The target is a dinitrogenase iron-molybdenum cofactor biosynthesis domain-containing protein from a Deltaproteobacteria bacterium.

Target sequence: MSKIAVPLFEDRVSPHFGTSRTMLLATVDHGAIQNEAIWEVGGNGPMEMARHLVSLGIQFLICGGIHRPYKDWLTRNGITVIENQKGKAKEVIRKWLQDRPSVVDPGPRNGKGEESGKRRKSIDEGRQKEIIR

Starting nanobody, numbered sequentially along the chain: QVQLAETGGGLVQPGGARTLSCAASESILSLEFIGWYRQAPGKPRELVAEILRNGRTFYGDSLKGRFTISRDNAANTVNLQMNNLAPEDTALYYCNAGLLRNNRFRKYWGQGTQVTVSS

Folding the sequences together gives this model.
């Protein structure tokens, strides 16, 4: 089971990550969307958005344009960024699922950090310096 | 609807310490995150500290090493331990939390508690 986020403009993928006011949160399993939620983003800026994608355990961000520092930060925190997407958000998700093998991800949670919401290859590497609790 | 209530503010001498506490009307284990922001007069609100459901923490860049966030599950509170306080730490400190429920992710704010470090 994988967790996906899509910045929205209406029902379409937003052209820009950092300016979206609404985020689709979806869980997918066996190549199909299993659950959906809406996040009405408060407008405190793209870094807060990025941090809260980590808090939600998001593994994949499917978006339009995204500035490189935010893409890099998300990648370091375990989120795979699928950029330059356009069209109706759920159709984009379904096409992306068809074009990927149904591989079991290394972890549906925050990748290896069991922590917390990263993904990507391998796992939560020494990417961000985690503060020990 | 999550209600958040901050306590522990007040006047502190430079170099002193203080613990803020935030009580939540929901179980803190059901929140996606809970933490602290602060706002000094004439400045934008900034992240102080945040703890995620899985226990991972984030801190504001200017606060590294002096502040520690933790959860107290028995009291259902999140605490901010602030050490070596300076006049620059004078601000209104807000508790903030996120909850994903009924297919909506929403954020909630407390009323804030004032911390004043004497100059």
């Amino acid at each position: 089971m994988s967790k996906i986020a899509v910045p929205l403009f209406e029902d379409r993928v937003s052209p820009h990550f950092g300016t979206s006011r609404t985020m689709l949160l979806a869980t997918v399993d066996h190549g199909a969307i299993q659950n959906e939620a809406i996040w009405e983003v408060g407008g405190n800026g793209p870094m807060e958005m990025a941090r809260h994608l980590v808090s939600l355990g998001i593994q994949f961000l499917i978006c339009g344009g995204i500035h490189r520092p935010y893409k890099d930060w998300l990648t370091r925190n375990g989120i795979t960024v699928i950029e330059n997407q356009k069209g109706k958000a759920k159709e984009v998700i379904r096409k992306w699922l068809q074009d990927r093998p149904s591989v079991v991800d290394p972890g549906p949670r925050n990748g290896k950090g069991e922590e917390s919401g990263k993904r990507r290859k391998s796992i939560d590497e020494g990417r961000q310096k985690e503060i020990i609790r | 609807q999550v209600q958040l209530a901050e306590t522990g503010g007040g006047l502190v001498q430079p170099g002193g310490a203080r613990t803020l506490s935030c009580a939540a009307s929901e179980s803190i284990l059901s929140l996606e995150f809970i933490g602290w922001y602060r706002q000094a007069p004439g400045k934008p609100r900034e992240l102080v500290a945040e703890i995620l459901r899985n226990g991972r923490t984030f801190y504001g860049d200017s606060l590294k090493g002096r502040f520690t966030i933790s959860r107290d599950n028995a009291a259902n509170t999140v605490n901010l331990q602030m050490n070596n306080l300076a006049p620059e730490d004078t601000a209104l400190y807000y508790c903030n939390a996120g909850l994903l429920r009924n297919n909506r992710f929403r954020k909630y704010w407390g009323q804030g508690t004032q911390v004043t470090v004497s100059s």

All structures and outcomes here come from computational prediction rather than measurement.

## Candidate 1: F33L/N103Y

The binder's F33, in CDR1, rests against target H52. Its N103, in CDR3, touches target E36 and A37 and pairs backbones with I38. If F33L/N103Y were built, would it bind better than the starting design?

Result: Probably not; it is predicted to fall far short. No reliable binding pose emerges, and the two mutations' effects cannot be separated. The starting design remains the parent.

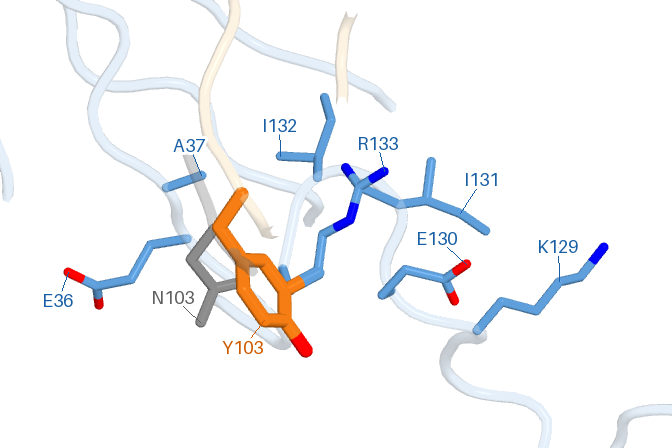
N103Y near target E36, A37 and K129 to R133, with the old side chain gray, the new one orange and target residues blue. Each close-up shows one of several predicted models, with close polar atoms joined by dashes; the discussion ignores those that don't recur across predictions.

## Candidate 2: R56A

In CDR2, R56 hydrogen-bonds to target N77. What happens to binding with R56A?

Result: Predicted binding deteriorates sharply, and the parent stays. The binder can no longer be placed with confidence. Alanine has no side-chain donor, so losing the link to N77 is a plausible cause.

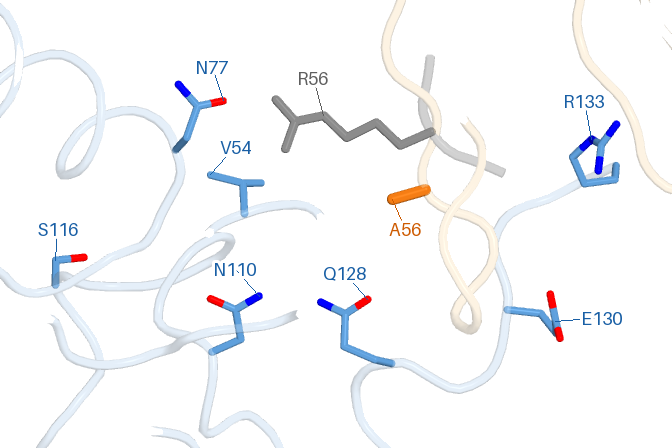
R56A, with target residues including V54 and N77.

## Candidate 3: N103H/R104Y

Binder N103 lies along the target strand from E36 to I38, while R104 forms a salt bridge with target E40. How would N103H/R104Y affect the bound state?

Result: The modelled complex is stabilised, and this becomes the parent. The pose shifts, with H103 keeping the backbone pairing and adding hydrogen bonds to target N35 and the E36 backbone. Y104 trades the salt bridge for packing against I38, and binder L100 meets target L56. The extra bonds may secure CDR3 along the strand, though this comparison isolates neither mutation.

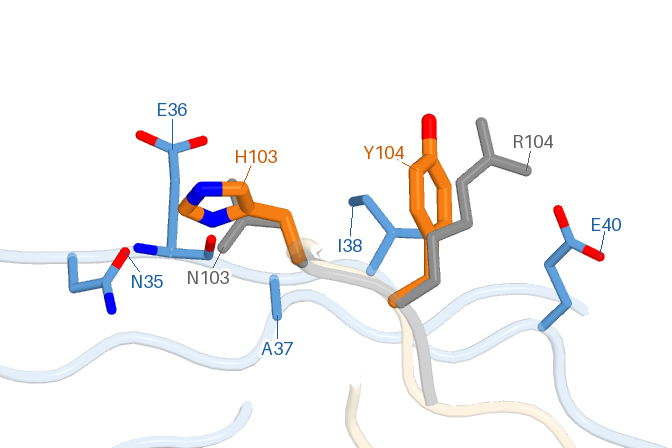
N103H/R104Y beside target N35, E36, A37, I38 and E40.

## Candidate 4: R56T

Binder R56 still donates its hydrogen bond to target N77. Would R56T outdo the parent?

Result: Probably not; much weaker binding is predicted, so arginine stays. T56 finds no lasting contact, the pose moves, and binder F105 leaves target H52. Since polar threonine fails as alanine does, the position appears to need arginine's reach or charge.

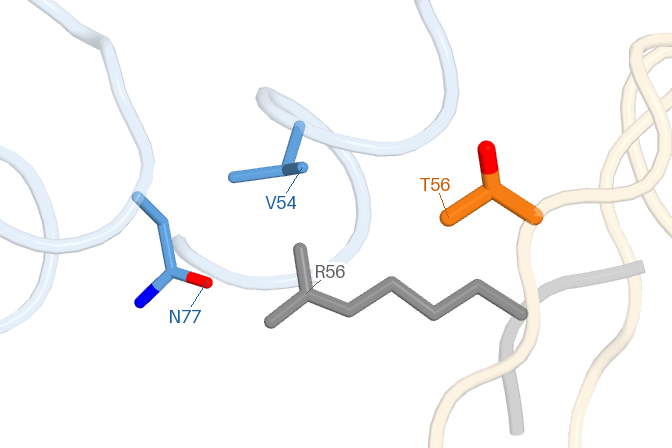
R56T with target V54 and N77.

## Candidate 5: L52H

In CDR2, L52 sits against S55 on a target helix. How does binding respond to L52H?

Result: Predicted binding improves, and the mutation is carried forward. In an adjusted pose, the histidine touches target R51, V54 and S55. Binder F33 gains packing with S55 and binder E50 with R51, while F105 loses target H52. A flat, polar ring may suit this partly polar helix face better than leucine does.

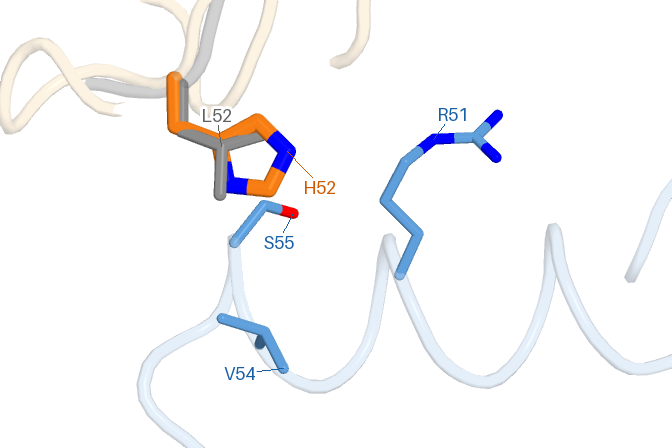
L52H beside target R51, V54 and S55, with the old binder laid onto the new pose.

## Candidate 6: K107Y

In CDR3, K107 forms a salt bridge with target E48. What does K107Y do to the bound state?

Result: The complex is computed to be more stable, giving a new parent. Y107 hydrogen-bonds to target W39 and H52 and packs against both, as well as G42 and E48. As the pose shifts, binder Y37 reaches target N44 and F105 adds a backbone bond to E40, though some packing against target V54, S55 and L56 goes. The ring and hydroxyl together seem to outweigh the lost charge pair.

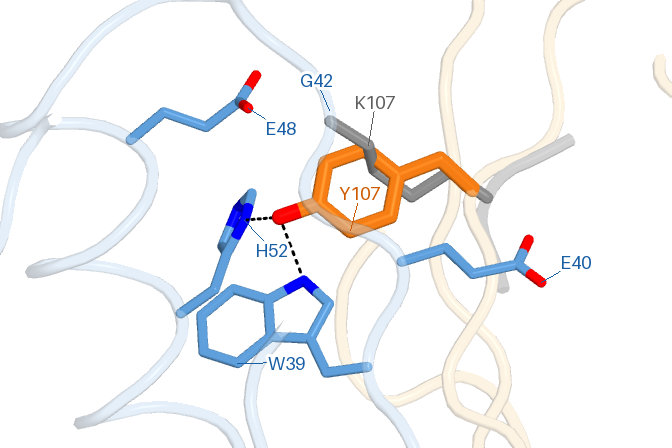
K107Y among target W39, E40, G42, E48 and H52.

## Candidate 7: Y104D/R106H

Binder Y104 leans on target I38, and nearby R106 lies against target E40 and forms a salt bridge with it. Would Y104D/R106H bind more tightly than the parent?

Result: Probably not; it is predicted to trail far behind and is dropped. There is no trustworthy pose to inspect. Adding an acid and removing a positive charge near E40 could both hurt, but their shares are unknown.

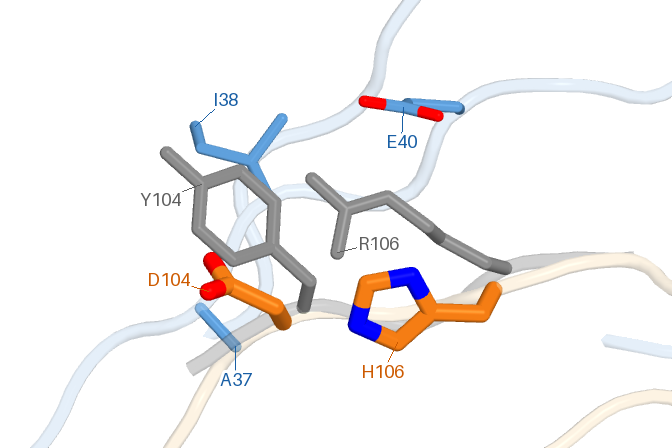
Y104D/R106H laid onto the parent's pose, near target A37, I38 and E40.

## Candidate 8: L100R

In CDR3, L100 only grazes target A37 and L56. What happens to binding when the binder carries L100R?

Result: Predicted binding falls steeply, and leucine stays. No convincing pose forms. Such light contacts hardly explain the loss, though a long, charged side chain may be hard to accommodate beside this nonpolar patch.

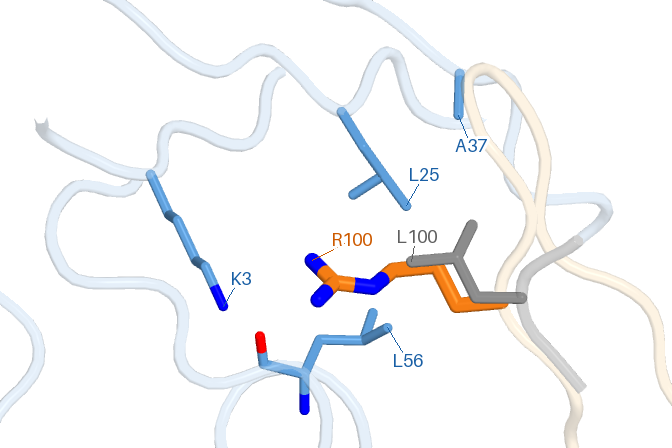
L100R laid onto the parent's pose, near target K3, L25, A37 and L56.

## Candidate 9: F58L

In CDR2, F58 packs against target R51 and W73. How would you describe the effect of F58L on the complex?

Result: It is strongly destabilised in the model, so the parent stands. L58 keeps R51 but misses W73. The pose shifts, costing binder R56 its bond to N77, Y37 its contact with N44 and E50 its packing against R51. Hydrophobicity alone seems insufficient to replace the ring.

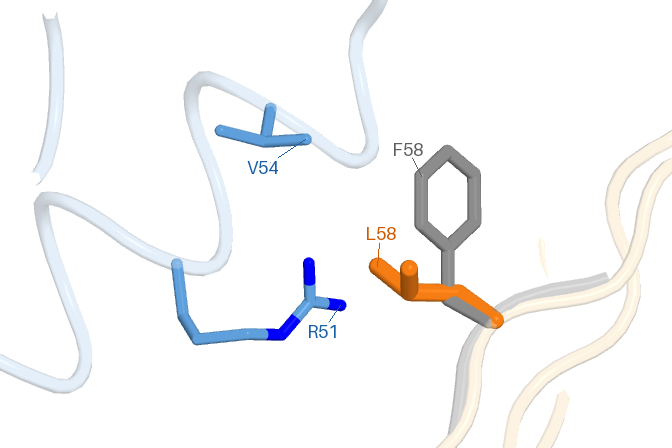
F58L near target R51 and V54, with the old binder laid onto the new pose.

## Candidate 10: E50R

In CDR2, E50 lies against target R51, forms a salt bridge with it and hydrogen-bonds to target H52. If built, would E50R beat the parent?

Result: Probably not; far poorer binding is expected, and glutamate stays. The model settles on no dependable pose. Reversing the charge likely turns attraction to R51 into repulsion.

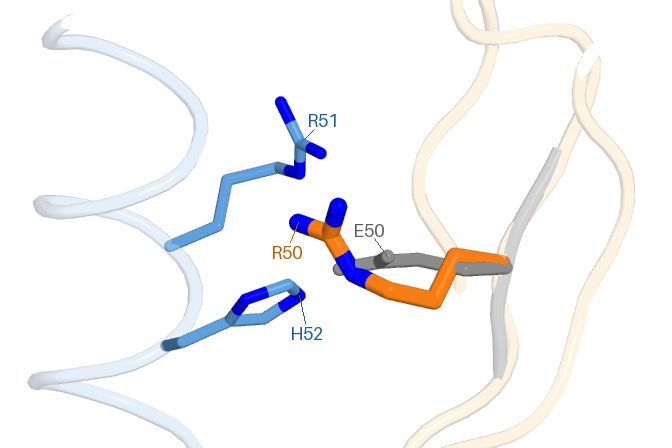
E50R laid onto the parent's pose, beside target R51 and H52.

## Candidate 11: F105M

In CDR3, F105 pairs its backbone with target I38 and E40, while its ring contacts W39 and L56. How does binding change with F105M?

Result: Predicted binding weakens, and the mutation is dropped. M105 keeps all those partners, and binder Y107 even gains target V41, so the contacts do not explain the decline. A rigid ring may simply fill the space better than a flexible chain.

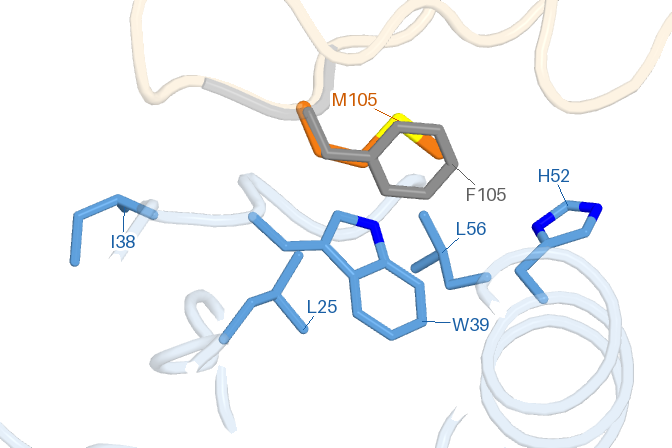
F105M among target L25, I38, W39, H52 and L56.

## Candidate 12: Y107E

Binder Y107 nestles among target W39, G42, E48 and H52, hydrogen-bonding to both rings. What is the impact of Y107E on the bound state?

Result: The modelled complex is destabilised, so tyrosine stays. E107 gives up those contacts and puts a negative charge near target E48, probably repelling it. Binder Y37 also loses its bond to E48, and E50 its packing against R51.

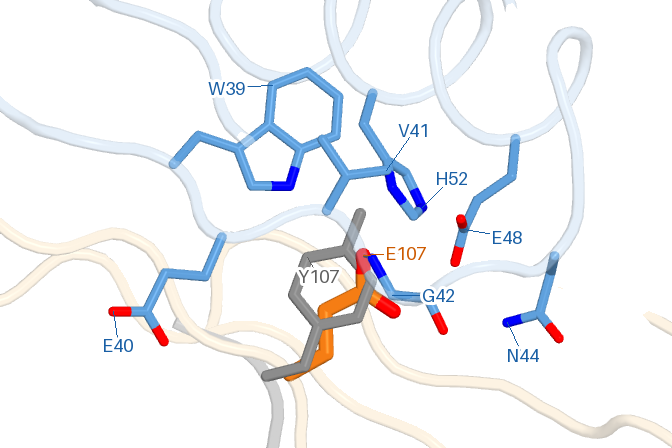
Y107E with target residues including W39, G42, E48 and H52.

## Candidate 13: F58Q

The ring of binder F58 spans target R51 and W73. Would F58Q hold the target better than the parent does?

Result: Probably not; it is predicted to fall well short and is discarded. Q58 touches only R51. As with leucine, the bond from binder R56 to N77 and the packing of E50 against R51 disappear, suggesting that the ring helps position its neighbours.

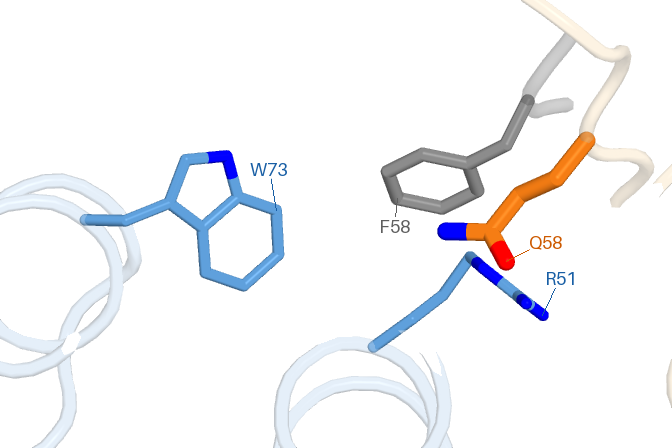
F58Q with target R51 and W73.

## Candidate 14: F33E

In CDR1, F33 contacts target H52. What becomes of binding with F33E?

Result: Predicted binding worsens greatly, leaving the parent in place. No credible pose is found. Glutamate may both remove ring packing and bury a charge. The result also fits the failure of F33L/N103Y, without proving its cause.

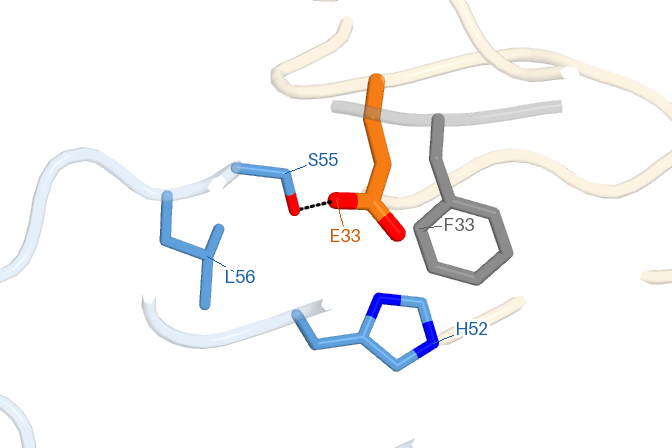
F33E near target H52, S55 and L56.

## Candidate 15: F58N

Binder F58 still rests on target R51 and W73. How does the bound state fare with F58N?

Result: It is computed to be less stable, and phenylalanine stays. N58 keeps R51 and loses W73, as leucine and glutamine do. Contacts elsewhere survive this time, which may explain why the penalty is smaller.

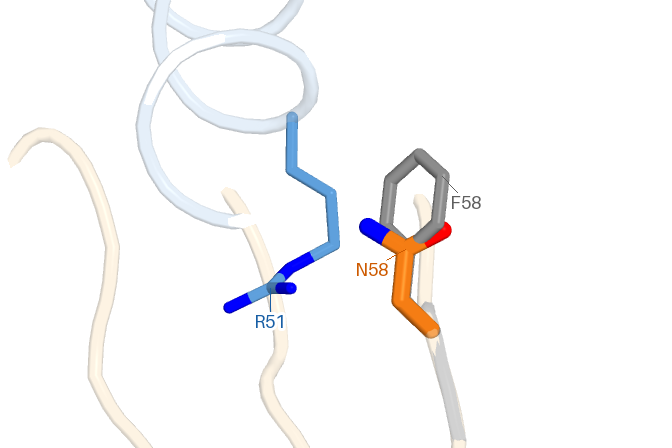
F58N beside target R51, with the old binder laid onto the new pose.

## Candidate 16: Y107D

Binder Y107 hydrogen-bonds to target W39 and H52 and also touches G42 and E48. Would Y107D surpass the parent?

Result: Probably not; weaker binding is predicted, and the parent stands. The tyrosine's contacts vanish and binder Y37 loses its bond to E48, although binder H52 picks up packing against target R51. Like glutamate, aspartate sits close to E48, again pointing to repulsion and lost ring contacts.

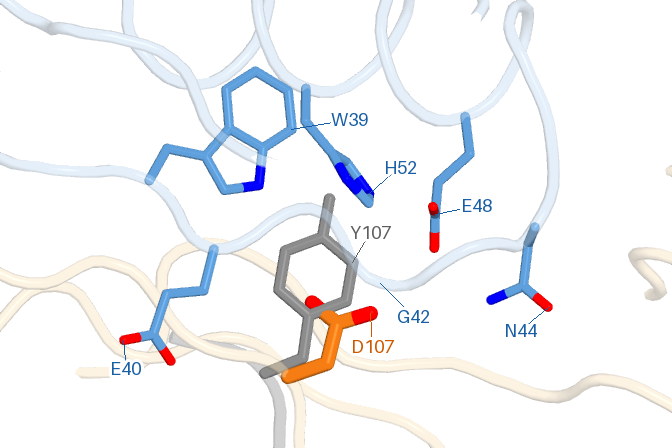
Y107D with target residues including W39, G42, E48 and H52.

## Candidate 17: Y104R

Binder Y104 lies against target I38. What happens to binding when Y104R restores the original residue?

Result: Predicted binding stays about level, and the parent is kept. R104 touches I38 and regains the salt bridge to target E40 with no net benefit. This hints that N103H drove the gain in candidate 3, although the surrounding design has since changed.

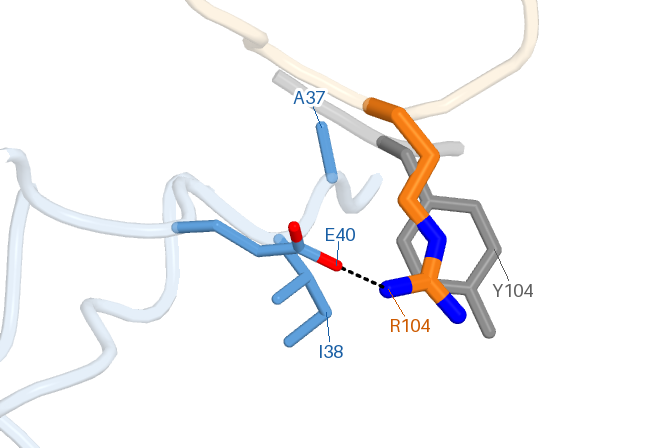
Y104R beside target A37, I38 and E40.

## What this target wants

The best design carries L52H/N103H/R104Y/K107Y. It has a confidently modelled interface and is predicted to bind far better than the start.

Final sequence: QVQLAETGGGLVQPGGARTLSCAASESILSLEFIGWYRQAPGKPRELVAEIHRNGRTFYGDSLKGRFTISRDNAANTVNLQMNNLAPEDTALYYCNAGLLRNHYFRYYWGQGTQVTVSS

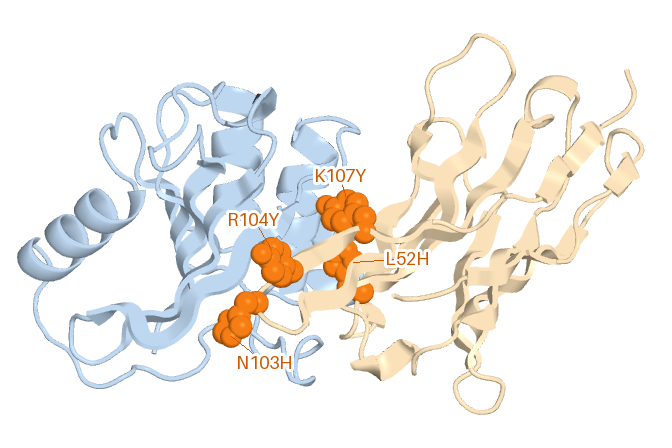
The final complex, with the target pale blue, the binder pale orange and side chains that differ from the start as orange spheres.

Along the target strand from N35 to E40, the predictions favor a CDR3 that pairs backbones through positions 103 and 105. Histidine at 103 supplies extra hydrogen bonds, phenylalanine is preferred to methionine at 105, and R106 complements target E40. Position 104 accepts tyrosine or arginine. At 107, a tyrosine bridging target W39 and H52 does better than lysine or either acid.

Against the target helices, the predictions favor an acid at binder position 50 for target R51, histidine at 52 beside target S55, and a long arginine at 56 to reach target N77. They also favor aromatic rings at 33, against target H52, and at 58, across target R51 and W73.

The changes to avoid, on these predictions, are removing those rings, shortening binder R56, putting arginine at 100 beside the nonpolar patch, and placing like charges next to target R51 or E48.